# Shaping a nanobody interface against a cupin

The target is a cupin from the bacterial phylum Pseudomonadota, and the sequence used here may be one domain of a larger protein. The binding site centres on a loop and strand near its C-terminus, together with neighbouring side chains from elsewhere in the fold.

Target sequence: MDNISYKVLLRTDRSWDGECYDPYPSGPPELSLLRYEIPPRAVVPWHRHFAPCVGMVVSGTLHVESRSGLWRVLEAGDALPEMVETAYRGIAGDEPVVVLVFHAGVKGMPTTIFDSP

Starting binder, a nanobody of 123 residues: EVQLVESGGGLVQAGGSLRLFCAASGFTVSDYWMSWLRQAPGKRREWVALITDAGYAAYADSVKDRFTISRDNAKNTVSLQMNSLKPEDTAIYFCARGDDLGGILEVEEIKYWGQGTQVTVSS

Folding the sequences together gives this model.
């Protein structure tokens, strides 16, 4: 590949909290890509995703935390193997955060449920 | 007018089963995302189960494989079969109609709720 380079950002069978993913859901596919814009220091409430999904921080710094107290800090360019069916929350750092989230879903499946804070 | 009425709650021993029912009027349940939520004493209301208009069922991790959401379109009802009940399942259970926001459900944005039915699981 002349002048084409690549870097593997994510290749895993586990979410960021270490849990193994279940097999992919069956059914007619429906892919989605969401762009989240998070104000500085804003709290992303507890939420859970349902389809196998990955996130990527485009800009800013995002802190993520599970209910069991596991946490990560994500900088621009970092990929996140998302937790599926288990809630986690986030908080933006001092700068606005942009996150893209790709879901490999099935028609009629929810992408995300945000809990009450 | 939209109304949701829950029933089937009660006292049950740990390991037991209950089936909750939600009678809906003023709309067709199969046209909407229908959910069960619960509120334990001193805790925030939490999502438990969802059935989408397409019929896809989703569950909170804490109840997965123990609870089953279903609907009966002929009776315009939604039900929750609750098996292998635990003391931590003790709560008021609510039926709710949610909006589909591009594949996202926000519990805080749910506008239509039932009155709730009490489930108490003794150890």
């Amino acid at each position: 590949m002349d002048n084409i380079s690549y870097k593997v950002l994510l290749r895993t069978d586990r979410s960021w909290d270490g849990e193994c993913y279940d097999p992919y859901p069956s059914g007619p596919p429906e892919l989605s890509l969401l762009r989240y814009e998070i104000p500085p220091r804003a709290v992303v409430p507890w939420h859970r995703h349902f389809a196998p999904c990955v996130g990527m921080v485009v800009s800013g710094t995002l802190h993520v935390e599970s209910r069991s107290g596991l946490w990560r800090v994500l900088e621009a360019g970092d990929a996140l193997p998302e937790m599926v069916e288990t809630a986690y929350r986030g908080i933006a750092g001092d700068e606005p955060v942009v996150v893209l989230v790709f879901h490999a879903g099935v028609k009629g499946m929810p992408t995300t449920i945000f809990d009450s804070p | 007018e939209v109304q949701l009425v829950e029933s089937g709650g009660g006292l049950v021993q740990a390991g037991g089963s209950l089936r909750l029912f939600c009678a809906a009027s003023g709309f067709t349940v199969s046209d909407y995302w229908m959910s069960w939520l619960r509120q334990a004493p001193g805790k925030r209301r939490e999502w438990v189960a969802l059935i989408t208009d397409a019929g896809y069922a989703a569950y909170a991790d804490s109840v997965k494989d123990r609870f089953t959401i279903s609907r009966d379109n002929a009776k315009n009802t939604v039900s929750l079969q609750m098996n292998s009940l635990k003391p931590e399942d003790t709560a008021i259970y609510f039926c709710a109609r949610g909006d589909d926001l591009g594949g996202i459900l926000e519990v805080e944005e749910i506008k239509y709720w039932g009155q709730g039915t009490q489930v108490t699981v003794s150890s």

Residues are numbered sequentially along each chain, without an antibody numbering scheme. The binder's third complementarity-determining region (CDR3) pairs backbone to backbone with target residues Thr111, Thr112 and Phe114. CDR1 and CDR2 cover the target loop from Gly108 to Pro110, while framework residue Trp47 rests against the target's Arg48, Phe50 and Ile113.

All structures and binding effects described here are computed, not observed in experiments. Each round makes one or two swaps in the baseline, which is the best design so far.

## Round 1: E106I

Glu106 of the binder's CDR3, which lies against target Phe114, becomes isoleucine. Predicted binding to the target under E106I is improved, and the variant becomes the baseline.

Ile106 touches the same ring. A hydrocarbon side chain probably suits this aromatic neighbour better than a carboxylate, which is costly to shield from water.

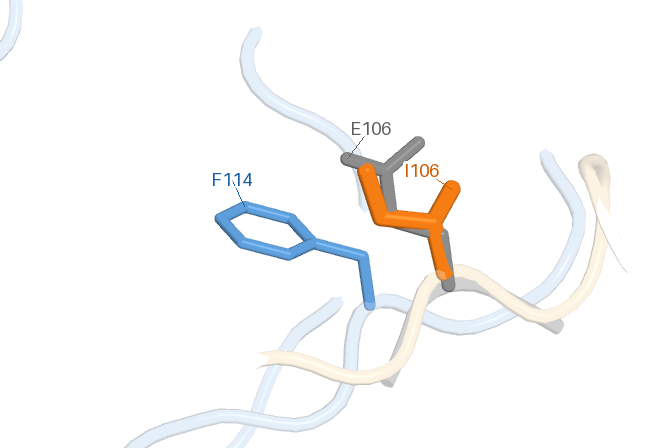
The E106I swap beside target Phe114, with the old side chain in gray, the new one in orange and the target in blue. The close-ups each come from a single predicted structure, whose polar contacts are dashed; the description keeps to bonds found in a majority of the models.

## Round 2: V107K

Lysine replaces CDR3 Val107, which shares a backbone hydrogen bond with target Phe114 and contacts Asp115. The computed consequence of V107K is greatly weakened binding, so valine stays.

Lys107 forms a hydrogen bond to target Ser116 but gives up both of valine's interactions, and binder Trp47 separates from target Phe50. The long, charged chain appears to disturb the strand pairing, and a new salt bridge from binder Asp61 to target Arg48 does not compensate.

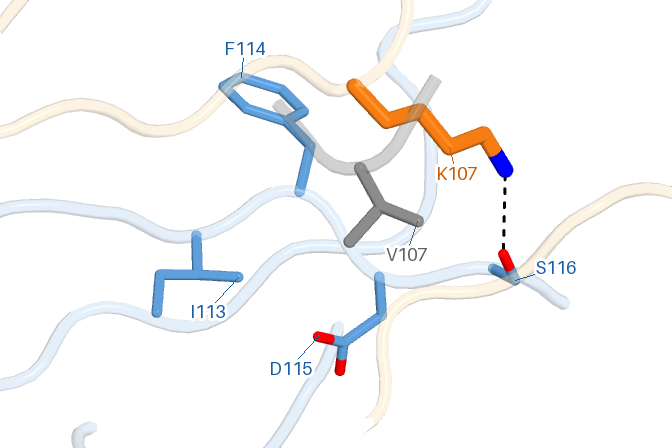
The V107K swap with target Ile113, Phe114, Asp115 and Ser116.

## Round 3: L105F

Leu105 in CDR3 pairs its backbone with target Thr112 and Phe114 and leans on Ile113. With phenylalanine in its place, the variant's modelled grip on the target is scarcely tighter or looser than before. The baseline keeps leucine.

Phe105 preserves these interactions, although binder Gly103 loses its bond to target Thr112 and binder Arg45 gains one to Ser116. Position 105 seems to work largely through its backbone, which either residue can supply.

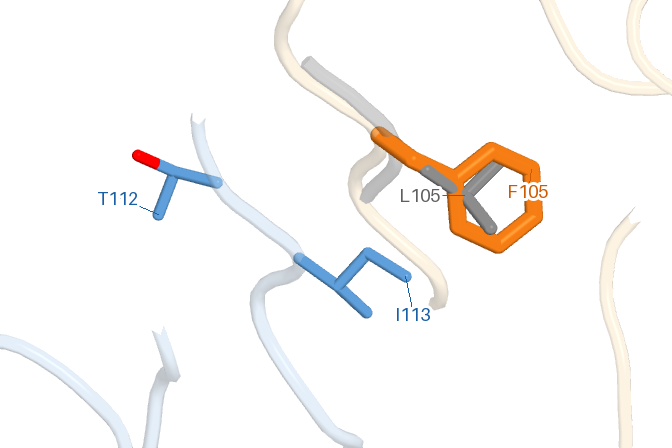
The L105F swap next to target Thr112 and Ile113.

## Round 4: Y56M+G103V

Methionine replaces CDR2 Tyr56, which covers target Gly108, Met109 and Pro110. Valine replaces CDR3 Gly103, whose backbone bonds to target Thr111 and Thr112. Predicted binding by the Y56M+G103V variant trails that of the baseline, and neither swap is kept.

Met56 reaches target Val106 but leaves Pro110. Val103 meets target Leu34 and Thr111 but loses the bond to Thr112. Either the missing aromatic ring or the disturbed backbone pairing could be responsible.

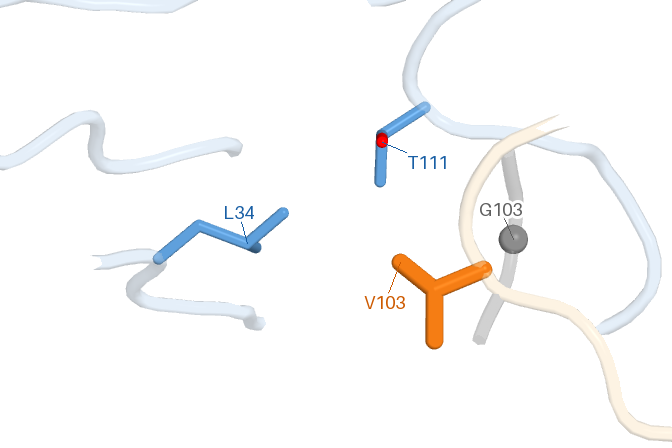
The G103V swap near target Leu34 and Thr111.

## Round 5: A54Y+A58V

Two CDR2 alanines change. Ala54, which only grazes target Gly108, becomes tyrosine, and Ala58, which touches target Phe50, becomes valine. With A54Y+A58V, expected affinity improves over the baseline, and both swaps are carried forward.

Tyr54 lies along target Lys107 and Gly108, while Val58 spans Phe50 and Pro110. Nearby, binder Tyr56 trades target Pro110 for Val106. Fuller packing plausibly explains the gain, though this round alone cannot assign it to either swap.

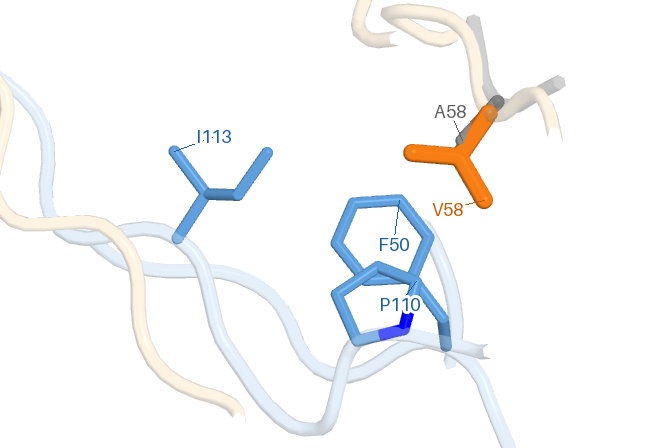
The A58V swap among target Phe50, Pro110 and Ile113.

## Round 6: Y54S

The binder's new Tyr54, in contact with target Lys107 and Gly108, becomes serine. Computed binding under Y54S is essentially preserved, and the baseline retains tyrosine.

Ser54 makes only a glancing contact with Gly108, while binder Arg45 and Trp47 gain backbone hydrogen bonds to target Ser116 and Asp115, respectively. The ring seems dispensable, which points indirectly to Val58 as the more useful swap of round 5.

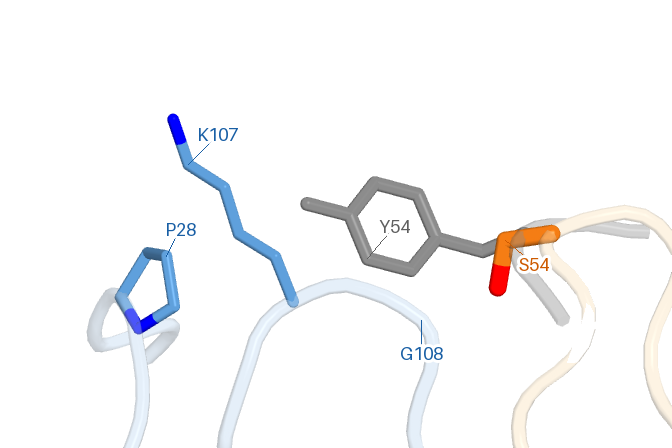
The Y54S swap with target Pro28, Lys107 and Gly108.

## Round 7: E108F

Phenylalanine replaces CDR3 Glu108, which touches the target's terminal Pro117. The predicted consequence of E108F is strengthened binding, and this variant is the new baseline.

Phe108 settles against target Pro45 and the whole stretch from Phe114 to Pro117. A broad, flat side chain can cover proline and phenylalanine rings in a way that glutamate cannot. That probably outweighs the contacts lost elsewhere, between binder Thr52 and target Pro110 and between binder Ile104 and target Thr112.

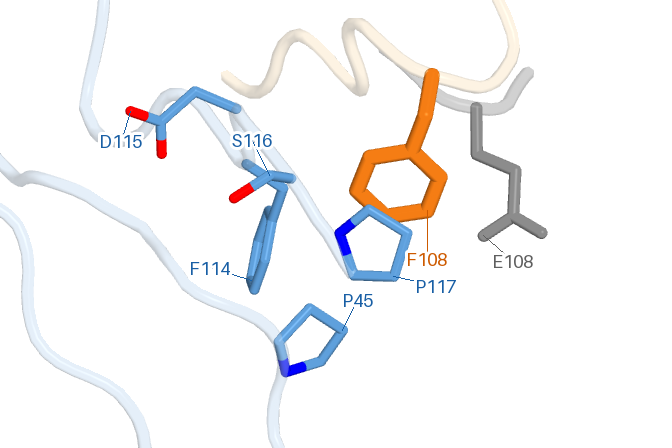
The E108F swap with target Pro45 and Phe114 through Pro117.

## Round 8: F108D

Binder Phe108, spread over target Pro45 and Phe114 through Pro117, becomes aspartate. The F108D variant's modelled grip is looser than before, so phenylalanine remains.

Asp108 keeps only target Ser116, with which it forms a hydrogen bond. An exposed polar bond competes with water and is likely a poor exchange for the ring's nonpolar packing.

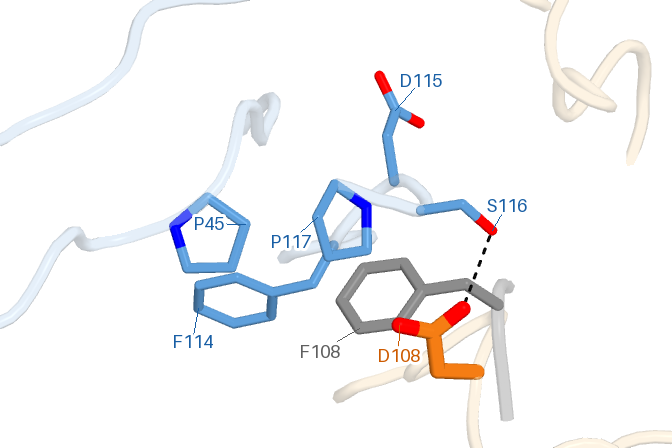
The F108D swap beside target Pro45 and Phe114 through Pro117.

## Round 9: I104V+V107P

In CDR3, valine replaces Ile104, which contacts target Leu34 and Phe114. Proline replaces Val107, which bonds to the Phe114 backbone and rests on Phe114 and Asp115. Predicted binding by the I104V+V107P variant falls far behind that of the baseline, and both swaps are dropped.

Pro107 has no amide hydrogen to donate, and the backbone bond disappears. The shorter Val104 touches target Thr112 and Phe114 but no longer Leu34, and binder Trp47 parts from target Arg48 and Phe50. Broken strand pairing is a likely cause, as in round 2, but the two swaps are not tested separately.

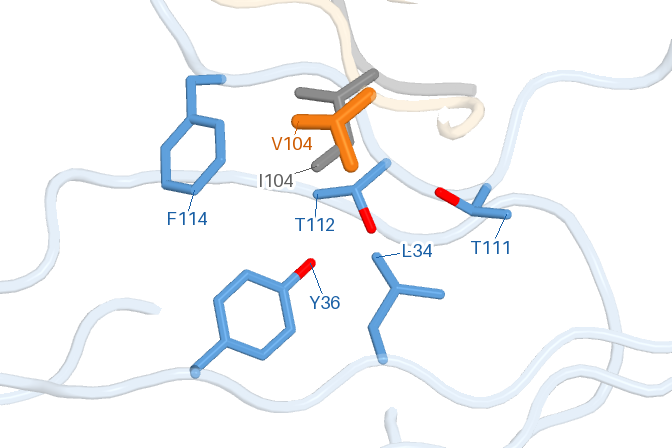
The I104V swap among target Leu34, Tyr36, Thr111, Thr112 and Phe114.

## Round 10: V107I+F108W

Binder Val107, on target Phe114 and Asp115, becomes isoleucine. Its neighbour Phe108, on target Pro45 and the C-terminal residues, becomes tryptophan. With V107I+F108W, expected affinity stays at about the level of the baseline, which is unchanged.

Ile107 keeps the backbone bond to Phe114 and touches target Ile113 and Asp115. Trp108 covers the same residues as phenylalanine. Both swaps conserve the existing chemistry, and the extra bulk apparently adds little.

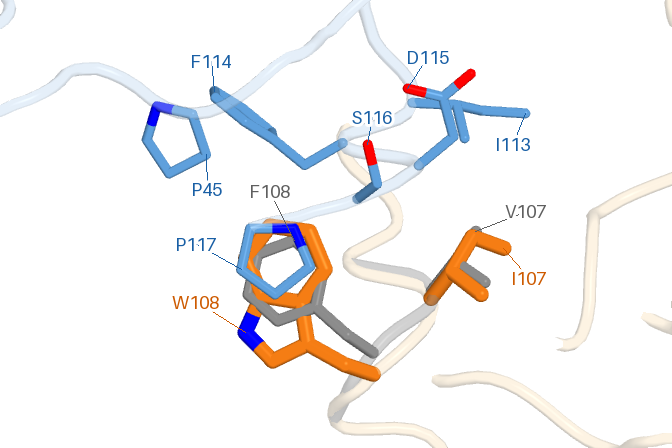
The V107I+F108W swaps with target Pro45 and Ile113 through Pro117.

## Round 11: G102E

Glutamate replaces CDR3 Gly102, which just brushes target Thr111. Modelled binding under G102E is roughly preserved, and glycine stays in the baseline.

Glu102 finds no lasting partner on the target. It probably faces solvent, where a charge has little effect.

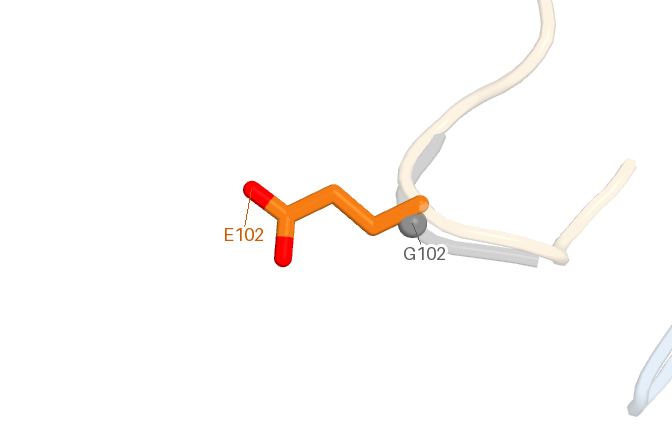
The G102E swap, with no target residue near enough to be drawn.

## Round 12: W33Y+F108W

Trp33 in CDR1, which rests on target Pro110, becomes tyrosine. Tryptophan again replaces binder Phe108 over target Pro45 and Phe114 through Pro117. The computed consequence of W33Y+F108W is weakened binding, and the pair is set aside.

Both new residues keep their predecessors' partners, while binder Trp47 loses target Arg48 and binder Thr52 gains Pro110. These contacts do not clearly explain the decline. Because F108W is tolerated in round 10, suspicion falls on the smaller ring at position 33, although W33Y is not tested alone.

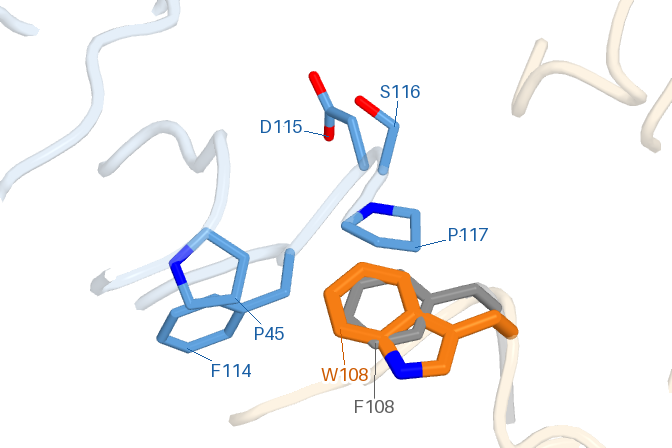
The F108W swap against target Pro45 and Phe114 through Pro117.

## Round 13: V58F

Phenylalanine replaces CDR2 Val58, which bridges target Phe50 and Pro110. The V58F variant's predicted grip is far looser than before, so valine is retained.

Phe58 keeps both partners and adds target Met109. However, binder Trp47 loses target Arg48 and Phe50, and binder Leu50 loses target Ile113. The ring is probably too large for this space and makes its own contacts at the expense of its neighbours.

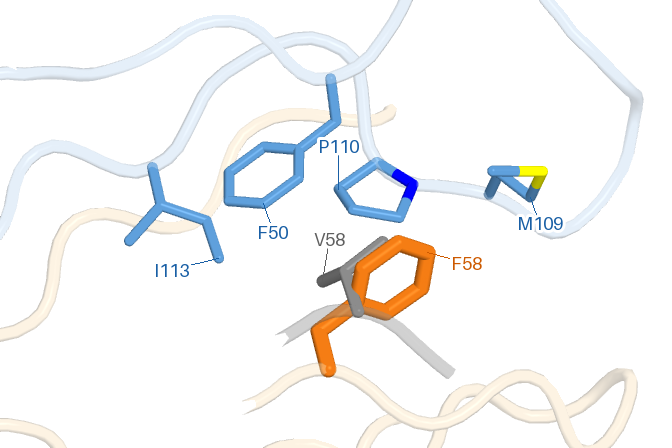
The V58F swap among target Phe50, Met109, Pro110 and Ile113.

## Round 14: G103H+L105Y

In CDR3, histidine replaces Gly103, bonded to target Thr111 and Thr112. Tyrosine replaces Leu105, which pairs with target Thr112 and Phe114 and touches Ile113. Computed binding by the G103H+L105Y variant trails that of the baseline, and neither swap is adopted.

The backbone bonds survive, Tyr105 still meets Ile113, and His103 adds packing against target Glu30 and Thr111. Target Arg48 leaves binder Trp47 and forms a salt bridge with binder Asp61. No obvious cause emerges, but together with round 4 the result hints that position 103 prefers glycine.

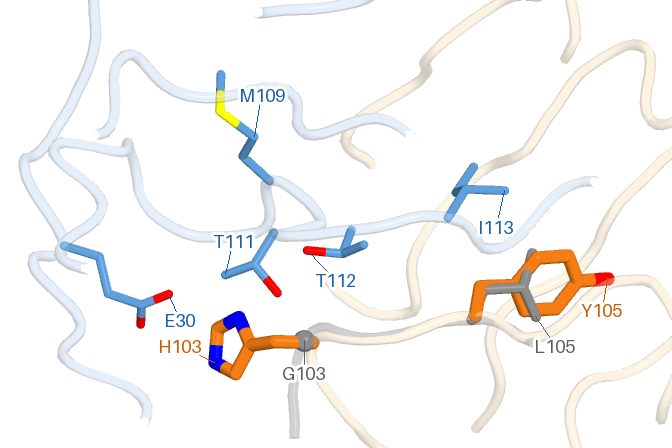
The G103H+L105Y swaps with target Glu30, Met109, Thr111, Thr112 and Ile113.

## Round 15: Y54L+V107I

Leucine replaces CDR2 Tyr54, which lies on target Lys107 and Gly108, and isoleucine replaces CDR3 Val107, which lies on target Phe114 and Asp115. With Y54L+V107I, predicted affinity is approximately retained, and the baseline stands.

Leu54 touches only Gly108. Ile107 preserves valine's contacts, including the backbone bond, and adds target Ile113. This fits the earlier indications that position 54 is permissive and that position 107 accepts either of these β-branched hydrophobic residues.

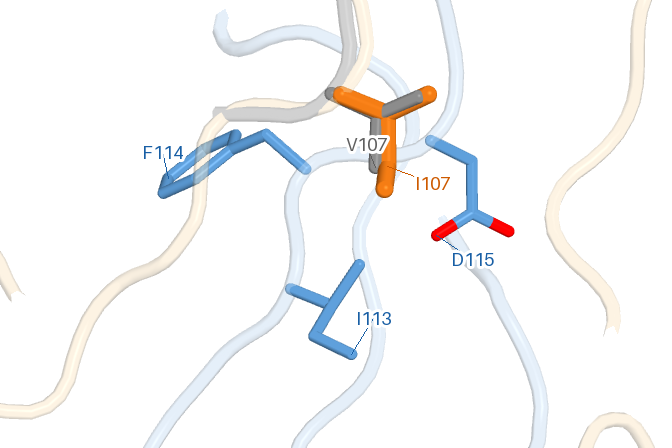
The V107I swap beside target Ile113, Phe114 and Asp115.

## Round 16: F108R

Binder Phe108, covering target Pro45 and Phe114 through Pro117, becomes arginine. Modelled binding under F108R is impaired, so phenylalanine is kept.

Arg108 forms a salt bridge and a backbone hydrogen bond with target Asp115 but abandons the rest of the patch, and binder Val107 loses its contact with Asp115. Even a complementary charge appears to be worth less here than an aromatic face.

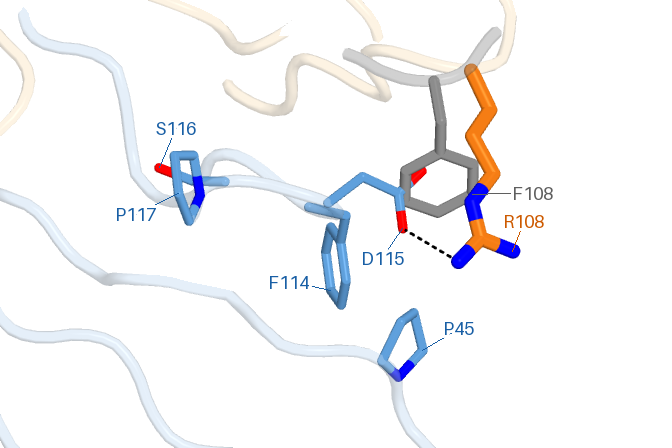
The F108R swap with target Pro45 and Phe114 through Pro117.

## The resulting design

The best design overall is the round 7 variant, which carries E106I+A54Y+A58V+E108F. It is predicted to bind far better than the starting nanobody, and its interface is modelled with confidence.

Final sequence: EVQLVESGGGLVQAGGSLRLFCAASGFTVSDYWMSWLRQAPGKRREWVALITDYGYAVYADSVKDRFTISRDNAKNTVSLQMNSLKPEDTAIYFCARGDDLGGILIVFEIKYWGQGTQVTVSS

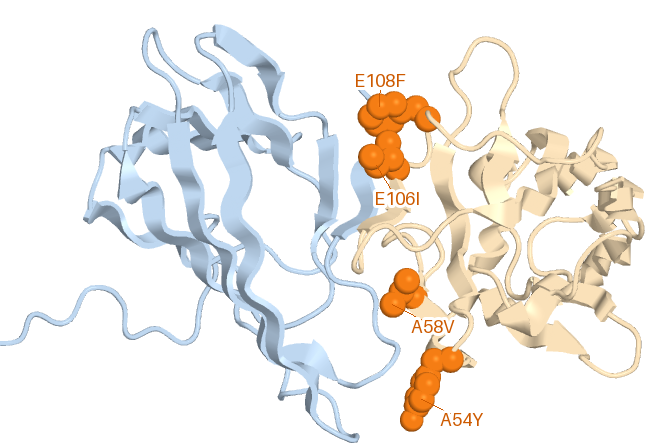
The whole final complex, with the target in pale blue, the binder in pale orange and the side chains that differ from the start as orange spheres.

## What this target wants from a binder

The predictions favor a CDR3 that pairs with the target's C-terminal strand, with binder Gly103, Leu105 and Val107 supplying backbone bonds along target Thr111 to Phe114. Glycine is the safest choice at 103, leucine or phenylalanine serves at 105, and valine or isoleucine at 107. Around target Phe114 they favor nonpolar side chains on the binder: isoleucine at 104 and 106, and an aromatic ring at 108 that also reaches target Pro45 and Pro117.

Over the target loop around Pro110, the favored binder has a modest hydrophobic residue such as valine at 58. It also keeps Trp33 and Tyr56, although the evidence for these, as for Gly103 and Ile104, comes only from paired swaps. Binder positions 54 and 102 tolerate the changes tried.

The predictions argue against a charge of either sign at binder position 108, lysine or proline at 107, and a bulky ring at 58. All the largest predicted losses coincide with framework Trp47 leaving target Phe50, so added packing is most promising where it leaves both that contact and the strand pairing intact.